Student: The target is 2,4-dihydroxyhept-2-ene-1,7-dioic acid aldolase from Chitinibacteraceae.

Target sequence: MPAAHATVMTPDGARFLFKLCKHFAKKIPVEFDERHGRAAFAFGHCTLTATDESLRFDCVSDSDEALARLQSVVVDHLALMTRANPLPVAWIAGA

Starting nanobody, numbered sequentially along the chain: EVQLVESGGGLVQPGGSLRLSCAASGFSFEYSILSWVRQAPGKGLEWIGRIKVLGETNYNPSLESLVTISRDNSKNTLYLQMNSLRAEDTATYYCARDRLPPSGSGFVYVMAVWGQGTTVTVSS

Folding the sequences together gives this model.
């Protein structure tokens, strides 16, 4: 199954995880705590993992098109939260 | 440094009600999943229920009609409301901080940190 992951370096990983998961939970099934989140989109699954210094995204989808759509959702929503201090996202293919 | 301190236990008559409190410190309470468990004298641990980060609750089906879990993030406090208490509800009640398991592990929460407990005695 197509997969990609990315790690964003930030001391605010738990805060961004909370904001992203709270937002996604309005529309899709989401479970989360301070360190882990799991979001079940119609087009794929995203796992979020926060440490004191990072936020990691793990995305899995049924197709390359669905994966690209999921990656765009992640990037776009993170960008809305980081306009003052942009956090670049570099995707690595695979799990 | 992580602390959970239960309070509100005591002697209560059958049919009565009681609210337990759990004061938390040393961690991000508002980002945490929290549970109540109890242990009757001479028995194993019995999970009562949990409250998730956004306030959704899950209860042990055998206790669901008797208990309500709530949280107040402004006070870093977890609550357990118990109604229609019976002698078998006599136990030490603990609060615990849950953690979401890694993905692919199934749907299991791990209770990582525990309080010292507060004792509830239901007797005439």
């Amino acid at each position: 199954m197509p997969a990609a992951h990315a790690t964003v370096m930030t001391p605010d990983g738990a805060r961004f995880l909370f904001k992203l998961c709270k937002h996604f939970a309005k529309k899709i099934p989401v479970e989360f705590d301070e360190r882990h989140g799991r979001a079940a989109f119609a087009f794929g699954h995203c796992t979020l993992t926060a440490t004191d210094e990072s936020l990691r995204f793990d995305c899995v989808s049924d197709s390359d098109e669905a994966l690209a759509r999921l990656q765009s959702v992640v990037v776009d929503h993170l960008a809305l939260m980081t306009r003052a201090n942009p956090l670049p996202v570099a995707w690595i293919a695979g799990a | 440094e992580v602390q959970l301190v239960e309070s509100g236990g005591g002697l209560v008559q059958p049919g009565g009600s009681l609210r337990l409190s759990c004061a938390a410190s040393g961690f991000s309470f508002e980002y945490s999943i929290l549970s109540w468990v109890r242990q009757a004298p001479g028995k194993g641990l019995e999970w009562i229920g949990r409250i998730k980060v956004l306030g959704e609750t899950n209860y042990n089906p055998s206790l669901e009609s008797l208990v309500t879990i709530s949280r107040d993030n402004s006070k870093n406090t977890l609550y357990l409301q118990m109604n229609s208490l019976r002698a078998e509800d006599t136990a030490t009640y603990y609060c615990a901080r849950d953690r979401l398991p890694p993905s692919g592990s199934g749907f299991v929460y791990v209770m990582a940190v525990w309080g010292q407990g507060t004792t509830v005695t239901v007797s005439s």

The structures and their effects on binding are all computed, and none has been checked by experiment.

Say whether the binder edits p.Lys52Arg/p.Ser103Phe raise binding.

Tutor: They don't; they lower predicted binding. The binder's Lys52, in CDR2, forms a salt bridge with target Glu31, and Ser103, in CDR3, grazes target Arg38. The mutant has no reliable modelled position on the target. Arginine keeps the charge, so either its shape or the bulky phenylalanine may be responsible. The starting design remains the baseline.

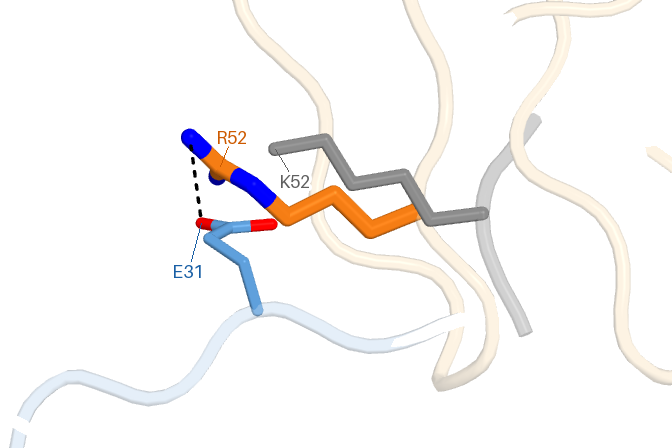
Binder edit p.Lys52Arg beside target Glu31, with the old side chain gray, the new one orange and the target blue. Dashes in these pictures mark polar contacts in a single prediction; some don't hold up in repeat predictions, and the text doesn't count them.

Student: If the p.Ser105Pro/p.Ala112Asp mutant were made, would it lose grip on the target?

Tutor: No, its grip is predicted to tighten, and it becomes the baseline. Neither original CDR3 residue holds a lasting contact. Pro105 only brushes target Arg38, and Asp112 gains no partner. Proline might steady the loop, but the contacts don't explain the gain.

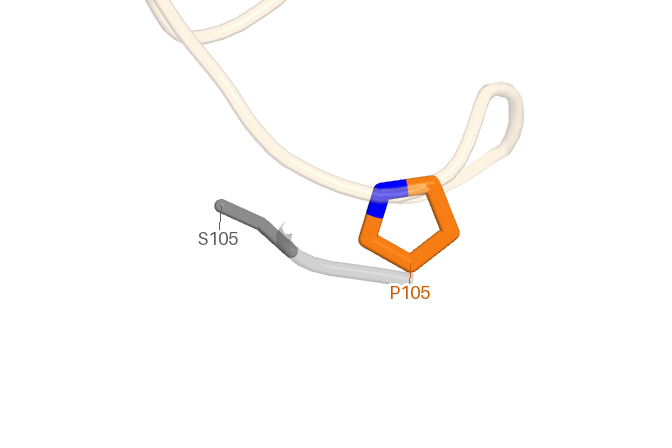
Edit p.Ser105Pro, with the old binder laid onto the new pose and no target residue near enough to draw.

Student: Does p.Lys52Asp/p.Pro105Glu strengthen or weaken the complex?

Tutor: It greatly weakens the predicted complex, so the baseline stands. No dependable pose emerges. Both edits add negative charge, and Asp52 would plausibly repel target Glu31, which the lysine attracts. The loss of the binder's proline near target Arg38 may also contribute.

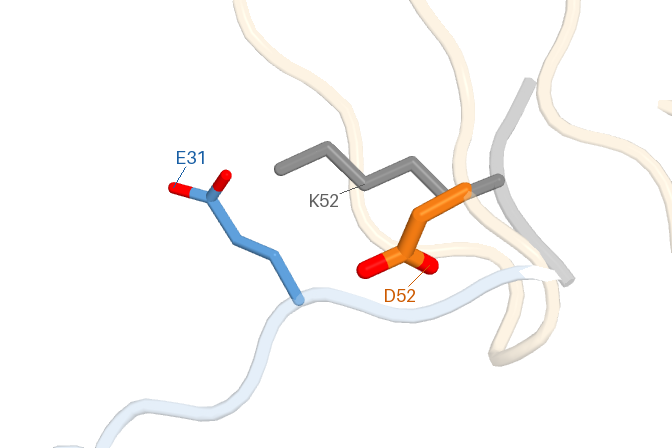
Edit p.Lys52Asp beside target Glu31.

Student: Briefly: p.Tyr31Trp/p.Ile33Glu/p.Val53Ala/p.Gly106Gln and binding?

Tutor: Severely impaired, by prediction, and the mutant cannot be placed with confidence. In the baseline's CDR1, Tyr31 rests against target Ala14, Phe18 and Glu34, and Ile33 against target Asp33. In CDR2, Val53 meets target Phe18 and Phe32, while CDR3's Gly106 skims target Arg38. An acid beside Asp33 and a smaller side chain against the aromatic rings both look costly, though neither is isolated.

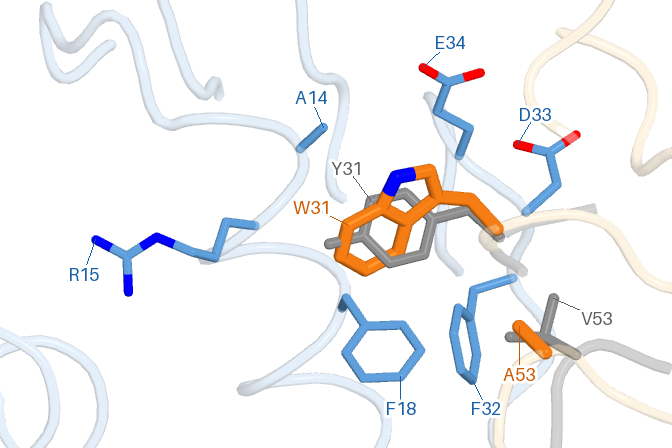
Edits p.Tyr31Trp/p.Val53Ala among target Ala14, Phe18, Phe32 and Glu34.

Student: Should p.Ser28Asn/p.Lys52Gly/p.Leu100Asn/p.Phe107Arg go into the affinity-maturation round?

Tutor: No; it is expected to undermine binding badly. The baseline's Ser28, in CDR1, hydrogen-bonds to target Glu34, while its Lys52 and CDR3 Phe107 meet target Glu31. Its Leu100, also in CDR3, lies against target Glu31, Phe32, His36 and Arg38, with a backbone hydrogen bond to Asp33. Removing a salt bridge and hydrophobic packing together may be why no convincing pose remains.

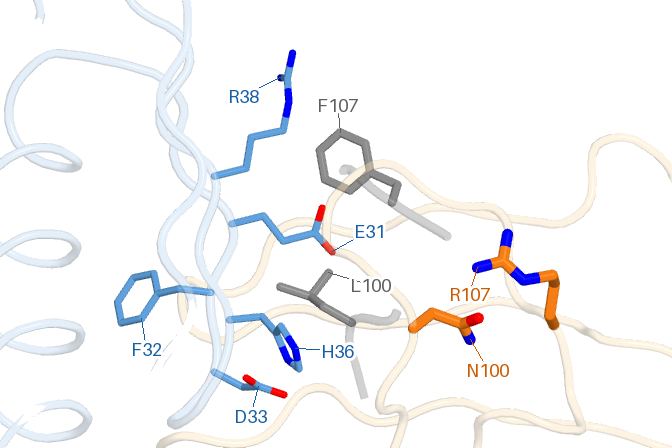
Edits p.Leu100Asn/p.Phe107Arg with target Glu31, Phe32, Asp33, His36 and Arg38.

Student: Consider p.Ser28Arg/p.Glu56Gln/p.Phe107Leu/p.Val108Tyr. Does it raise, lower or preserve binding?

Tutor: It raises predicted binding, and all four edits join the baseline. Binder Arg28 leans on target Glu34 in place of serine's hydrogen bond. Positions 56 in CDR2 and 108 in CDR3 make no lasting contact before or after. Leu107 gives up target Glu31, and binder Leu54 leaves target Phe18, so contacts hardly account for the gain. A more positive binder may suit this acidic patch.

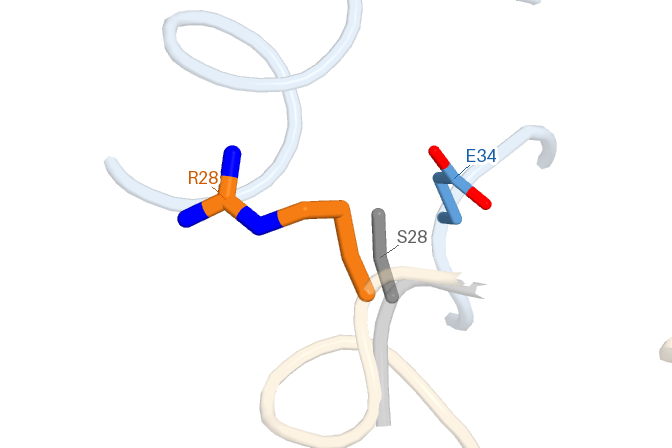
Edit p.Ser28Arg beside target Glu34.

Student: Say whether p.Tyr31Arg/p.Pro105Ser raises binding.

Tutor: It doesn't; computed binding falls. Binder Arg31 keeps target Phe18 and the backbone hydrogen bond with Glu34, but loses Ala14. Ser105 just reaches target Arg38. Elsewhere, CDR3 loses the Arg99 salt bridge to target Asp33, Pro102's contact with target His36 and Ser103's backbone hydrogen bond to target Arg38. Either edit could be responsible, and neither is kept.

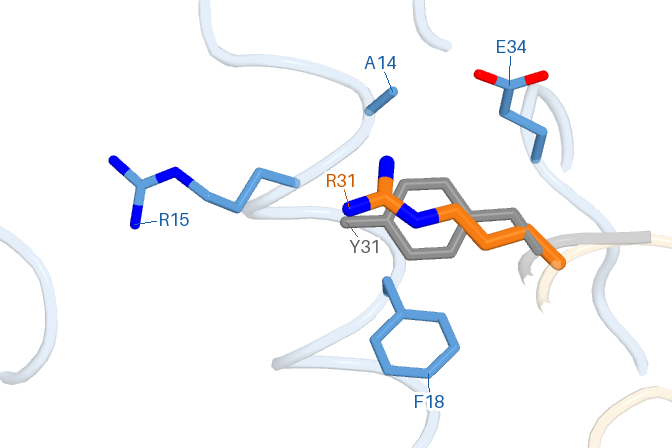
Edit p.Tyr31Arg with target Ala14, Arg15, Phe18 and Glu34.

Student: If the p.Arg28Asn/p.Val53Trp mutant were made, would it lose grip?

Tutor: Yes, its predicted grip would loosen sharply, and its placement is uncertain. The binder's compact Val53 fits against target Phe18 and Phe32, where tryptophan may be too large despite being hydrophobic. Asn28 also removes a positive charge beside target Glu34, so the blame may be shared.

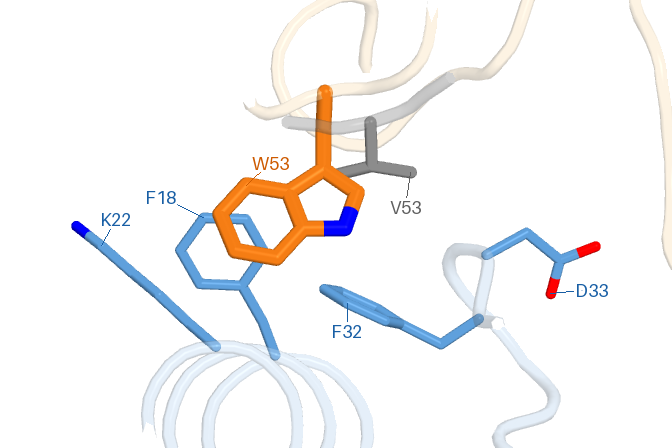
Edit p.Val53Trp with target Phe18, Lys22, Phe32 and Asp33.

Student: Does p.Tyr31Arg/p.Val53Leu/p.Pro102Lys/p.Gly106Arg strengthen or weaken the complex?

Tutor: It weakens the modelled complex considerably, although many contacts survive. Binder Arg31 again loses target Ala14, Leu53 adds target Asp33, and Lys102 still meets target His36. Target Arg38 loses its packing with binder Leu100 and backbone hydrogen bonds from Pro101 and Ser103, while gaining a bond from Pro105. Arg106 only grazes it, but the added positive charges may unsettle CDR3 there.

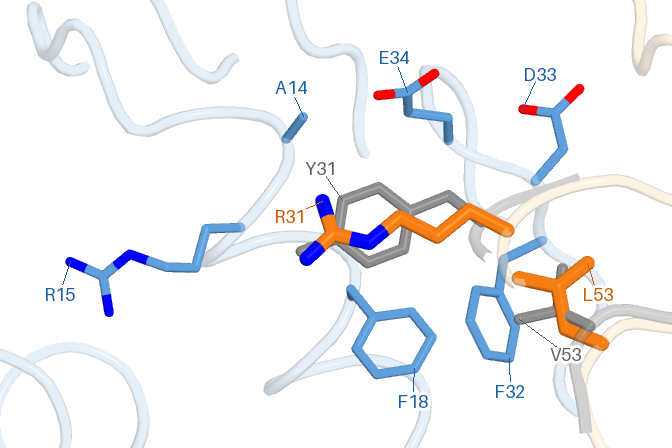
Edits p.Tyr31Arg/p.Val53Leu among target Ala14, Phe18, Phe32, Asp33 and Glu34.

Student: Briefly: p.Arg28His/p.Gly106Trp and binding?

Tutor: Essentially no predicted effect, so the baseline stays. Binder His28 keeps the contact with target Glu34, and Trp106 settles against target Glu31 and Arg38. A backbone hydrogen bond to Arg38 shifts from binder Ser103 to Pro105. There seems to be room for a large ring, but its extra contact brings this pair no net gain.

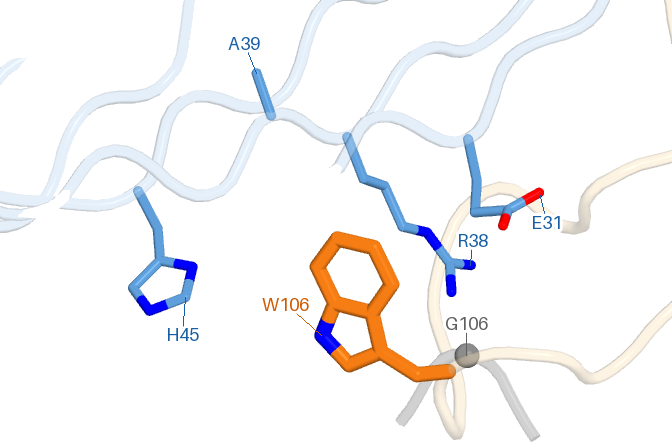
Edit p.Gly106Trp with target Glu31, Arg38, Ala39 and His45.

Student: Should p.Ile33Trp/p.Leu100Gln go into the affinity-maturation round?

Tutor: No; it is predicted to undermine binding heavily, leaving no trustworthy pose. Glutamine puts a polar amide where binder Leu100 nestles against target Phe32, His36 and their neighbours. Tryptophan may also crowd target Asp33, which the smaller isoleucine touches. The two effects can't be separated.

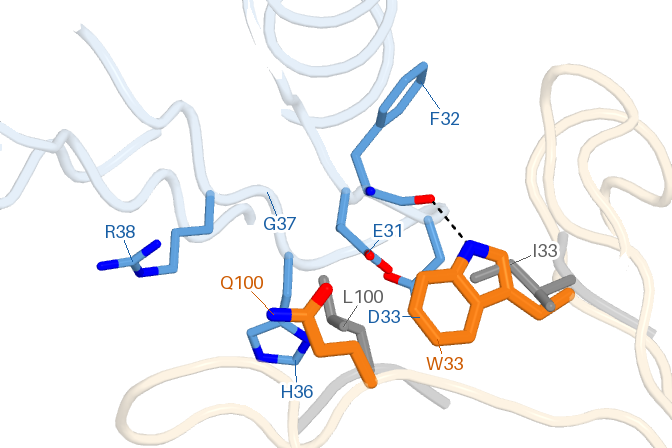
Edits p.Ile33Trp/p.Leu100Gln among target Glu31, Phe32, Asp33, His36 and Arg38.

Student: Consider p.Tyr31Trp/p.Arg99Glu/p.Leu100Asn/p.Gly104Trp. Does it raise, lower or preserve binding?

Tutor: It lowers expected binding steeply, and the complex is poorly defined. Binder Glu99 reverses the charge paired with target Asp33, and Asn100 replaces leucine's hydrophobic surface. Gly104, whose backbone hydrogen-bonds to target Arg38, may need flexibility that tryptophan lacks. Trp31 could also fit poorly by target Ala14 and Phe18.

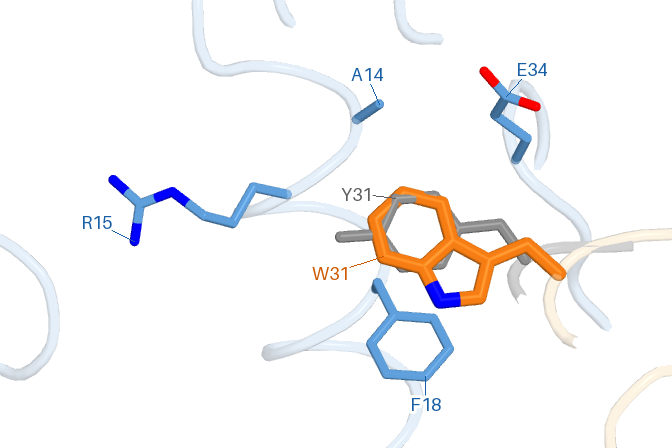
Edit p.Tyr31Trp with target Ala14, Arg15, Phe18 and Glu34.

Student: Say whether p.Leu54Met/p.Arg99Asn/p.Leu100His/p.Pro102Glu raises binding.

Tutor: It doesn't; predicted binding drops a long way. The baseline's Leu54, in CDR2, sits against target Lys22 and Phe32, Arg99 pairs with target Asp33, and both Leu100 and Pro102 touch target His36. The mutant's contacts are too uncertain to read. Every mutant replacing Leu100 with something polar has fared very poorly, which suggests it matters, though other edits always come along.

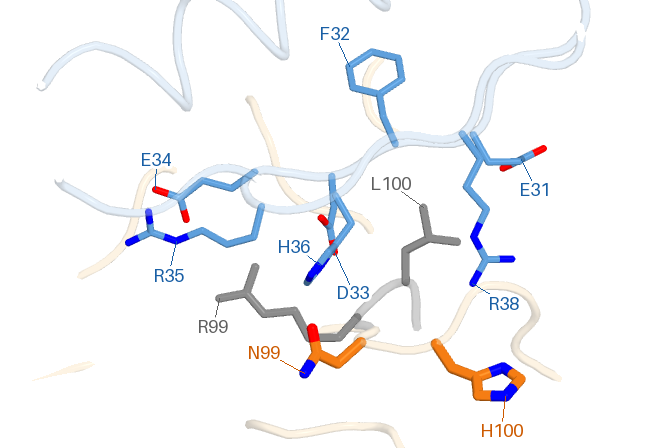
Edits p.Arg99Asn/p.Leu100His laid onto the earlier design's pose, near target Phe32, Asp33, His36 and Arg38.

Student: If the p.Glu30Asp/p.Ile33Val mutant were made, would it lose grip?

Tutor: No, its modelled grip stays about the same, and the baseline is unchanged. Both CDR1 edits shorten a side chain while keeping its character. Asp30 still skims target Phe18, and Val33 only brushes target Phe32 and Asp33. Binder Leu107 and Tyr109 gain packing on target Arg38 and Glu31, respectively. That may offset the loss of binder Arg99's salt bridge and of the backbone hydrogen bonds from Ser103 and Gly104 to target Arg38.

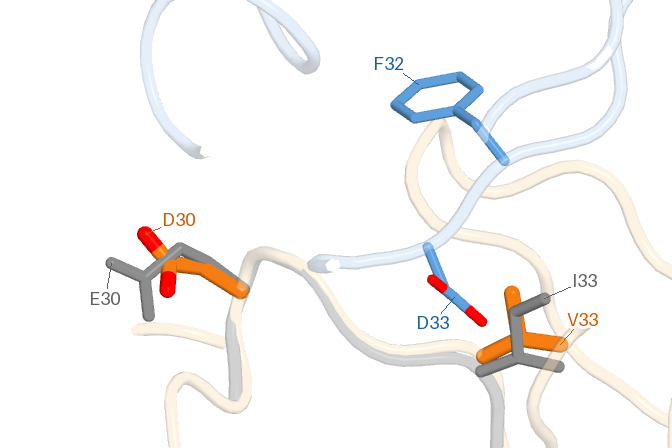
Edits p.Glu30Asp/p.Ile33Val with target Phe32 and Asp33.

Student: Does p.Arg28Lys/p.Tyr31Gln/p.Val53Arg/p.Pro105Gln strengthen or weaken the complex?

Tutor: It is computed to weaken it greatly, with no clear binding arrangement. Binder Lys28 conserves the charge by target Glu34, and Pro105 has no lasting contact in this baseline. The likelier causes are removing Tyr31's ring from target Phe18 and pushing a long, charged Arg53 against target Phe18 and Phe32.

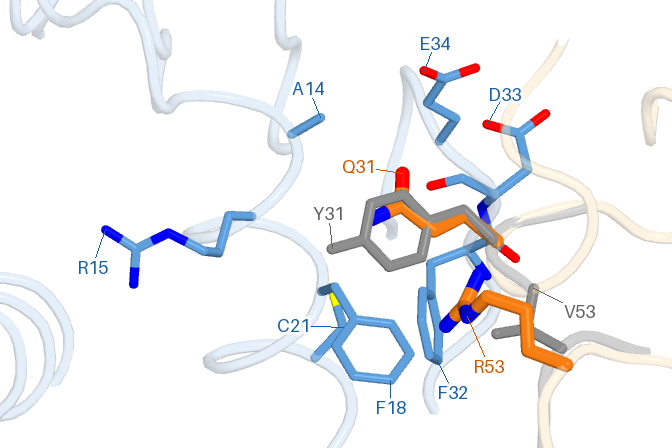
Edits p.Tyr31Gln/p.Val53Arg laid onto the earlier design's pose, near target Ala14, Phe18, Phe32 and Glu34.

Student: Briefly: p.Pro101Glu/p.Leu107Phe and binding?

Tutor: It improves predicted binding and becomes the baseline. The binder's restored Phe107 spreads over target Glu31, His36, Gly37 and Arg38, where leucine has no lasting contact. Glu101 makes none itself. Backbone hydrogen bonds to target Arg38 disappear at binder positions 101 and 103, while Pro105 gains such a bond. Leu100 trades packing on target Arg38 for Asp33, and binder Arg99 loses its salt bridge. The ring plausibly helps, but an earlier mutant improves while losing it, so its value may depend on the loop's shape without Pro101.

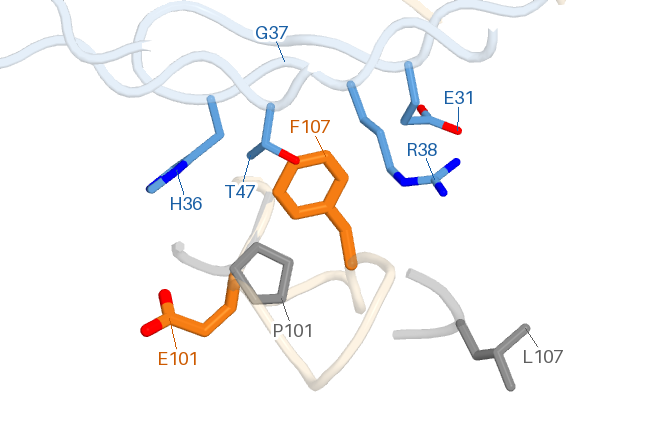
Edits p.Pro101Glu/p.Leu107Phe, with the old binder laid onto the new pose, near target Glu31, His36, Gly37 and Arg38.

Student: Should p.Tyr31Asp/p.Phe107His go into the affinity-maturation round?

Tutor: No; it is expected to undermine binding severely. Binder Asp31 keeps its packing and backbone hydrogen bond with target Glu34 but loses Ala14, Arg15 and Phe18, and it sets one acid beside another. Binder His107 retains only target Glu31. The backbone bond apparently cannot make up for the broad packing lost at both positions.

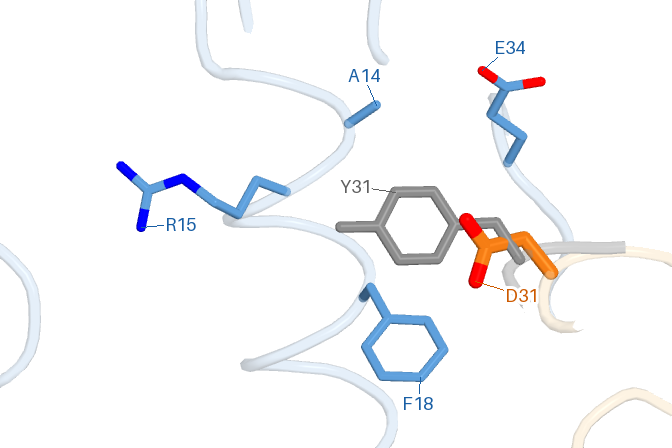
Edit p.Tyr31Asp with target Ala14, Arg15, Phe18 and Glu34.

Student: Which design comes out best overall?

Tutor: The current baseline, which carries p.Ser28Arg/p.Glu56Gln/p.Pro101Glu/p.Ser105Pro/p.Val108Tyr/p.Ala112Asp, with position 107 back to phenylalanine. It is predicted to bind far better than the start, and its interface is modelled with confidence.

Final sequence: EVQLVESGGGLVQPGGSLRLSCAASGFRFEYSILSWVRQAPGKGLEWIGRIKVLGQTNYNPSLESLVTISRDNSKNTLYLQMNSLRAEDTATYYCARDRLEPSGPGFYYVMDVWGQGTTVTVSS

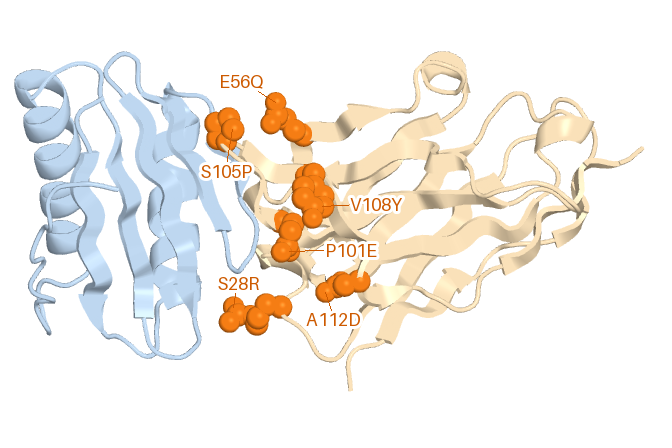
The whole final complex, with the target pale blue, the binder pale orange and side chains that differ from the start as orange spheres.

Student: What does this target want from a binder?

Tutor: The predictions favor well-fitted hydrophobic packing with polar partners nearby. In CDR1, that means Tyr31 against target Ala14, Arg15 and Phe18, its backbone bonded to Glu34, and a modest aliphatic residue such as Ile33 by target Asp33. In CDR2, compact Val53 meets target Phe18 and Phe32, and Leu54 covers target Lys22 and Phe32. Target Glu31 takes a salt bridge from binder Lys52 and a hydrogen bond from Tyr109.

In CDR3, they favor hydrophobic Leu100 along target Glu31 to Asp33, aromatic Phe107 across target Glu31 and His36 to Arg38, Pro102 on target His36, and Pro105's backbone bonded to target Arg38.

They disfavor charged replacements for the binder's Tyr31, loss of Lys52, changes of size or charge at Val53 and polar residues in place of Leu100. Since every mutant combines edits, each of these preferences remains an inference.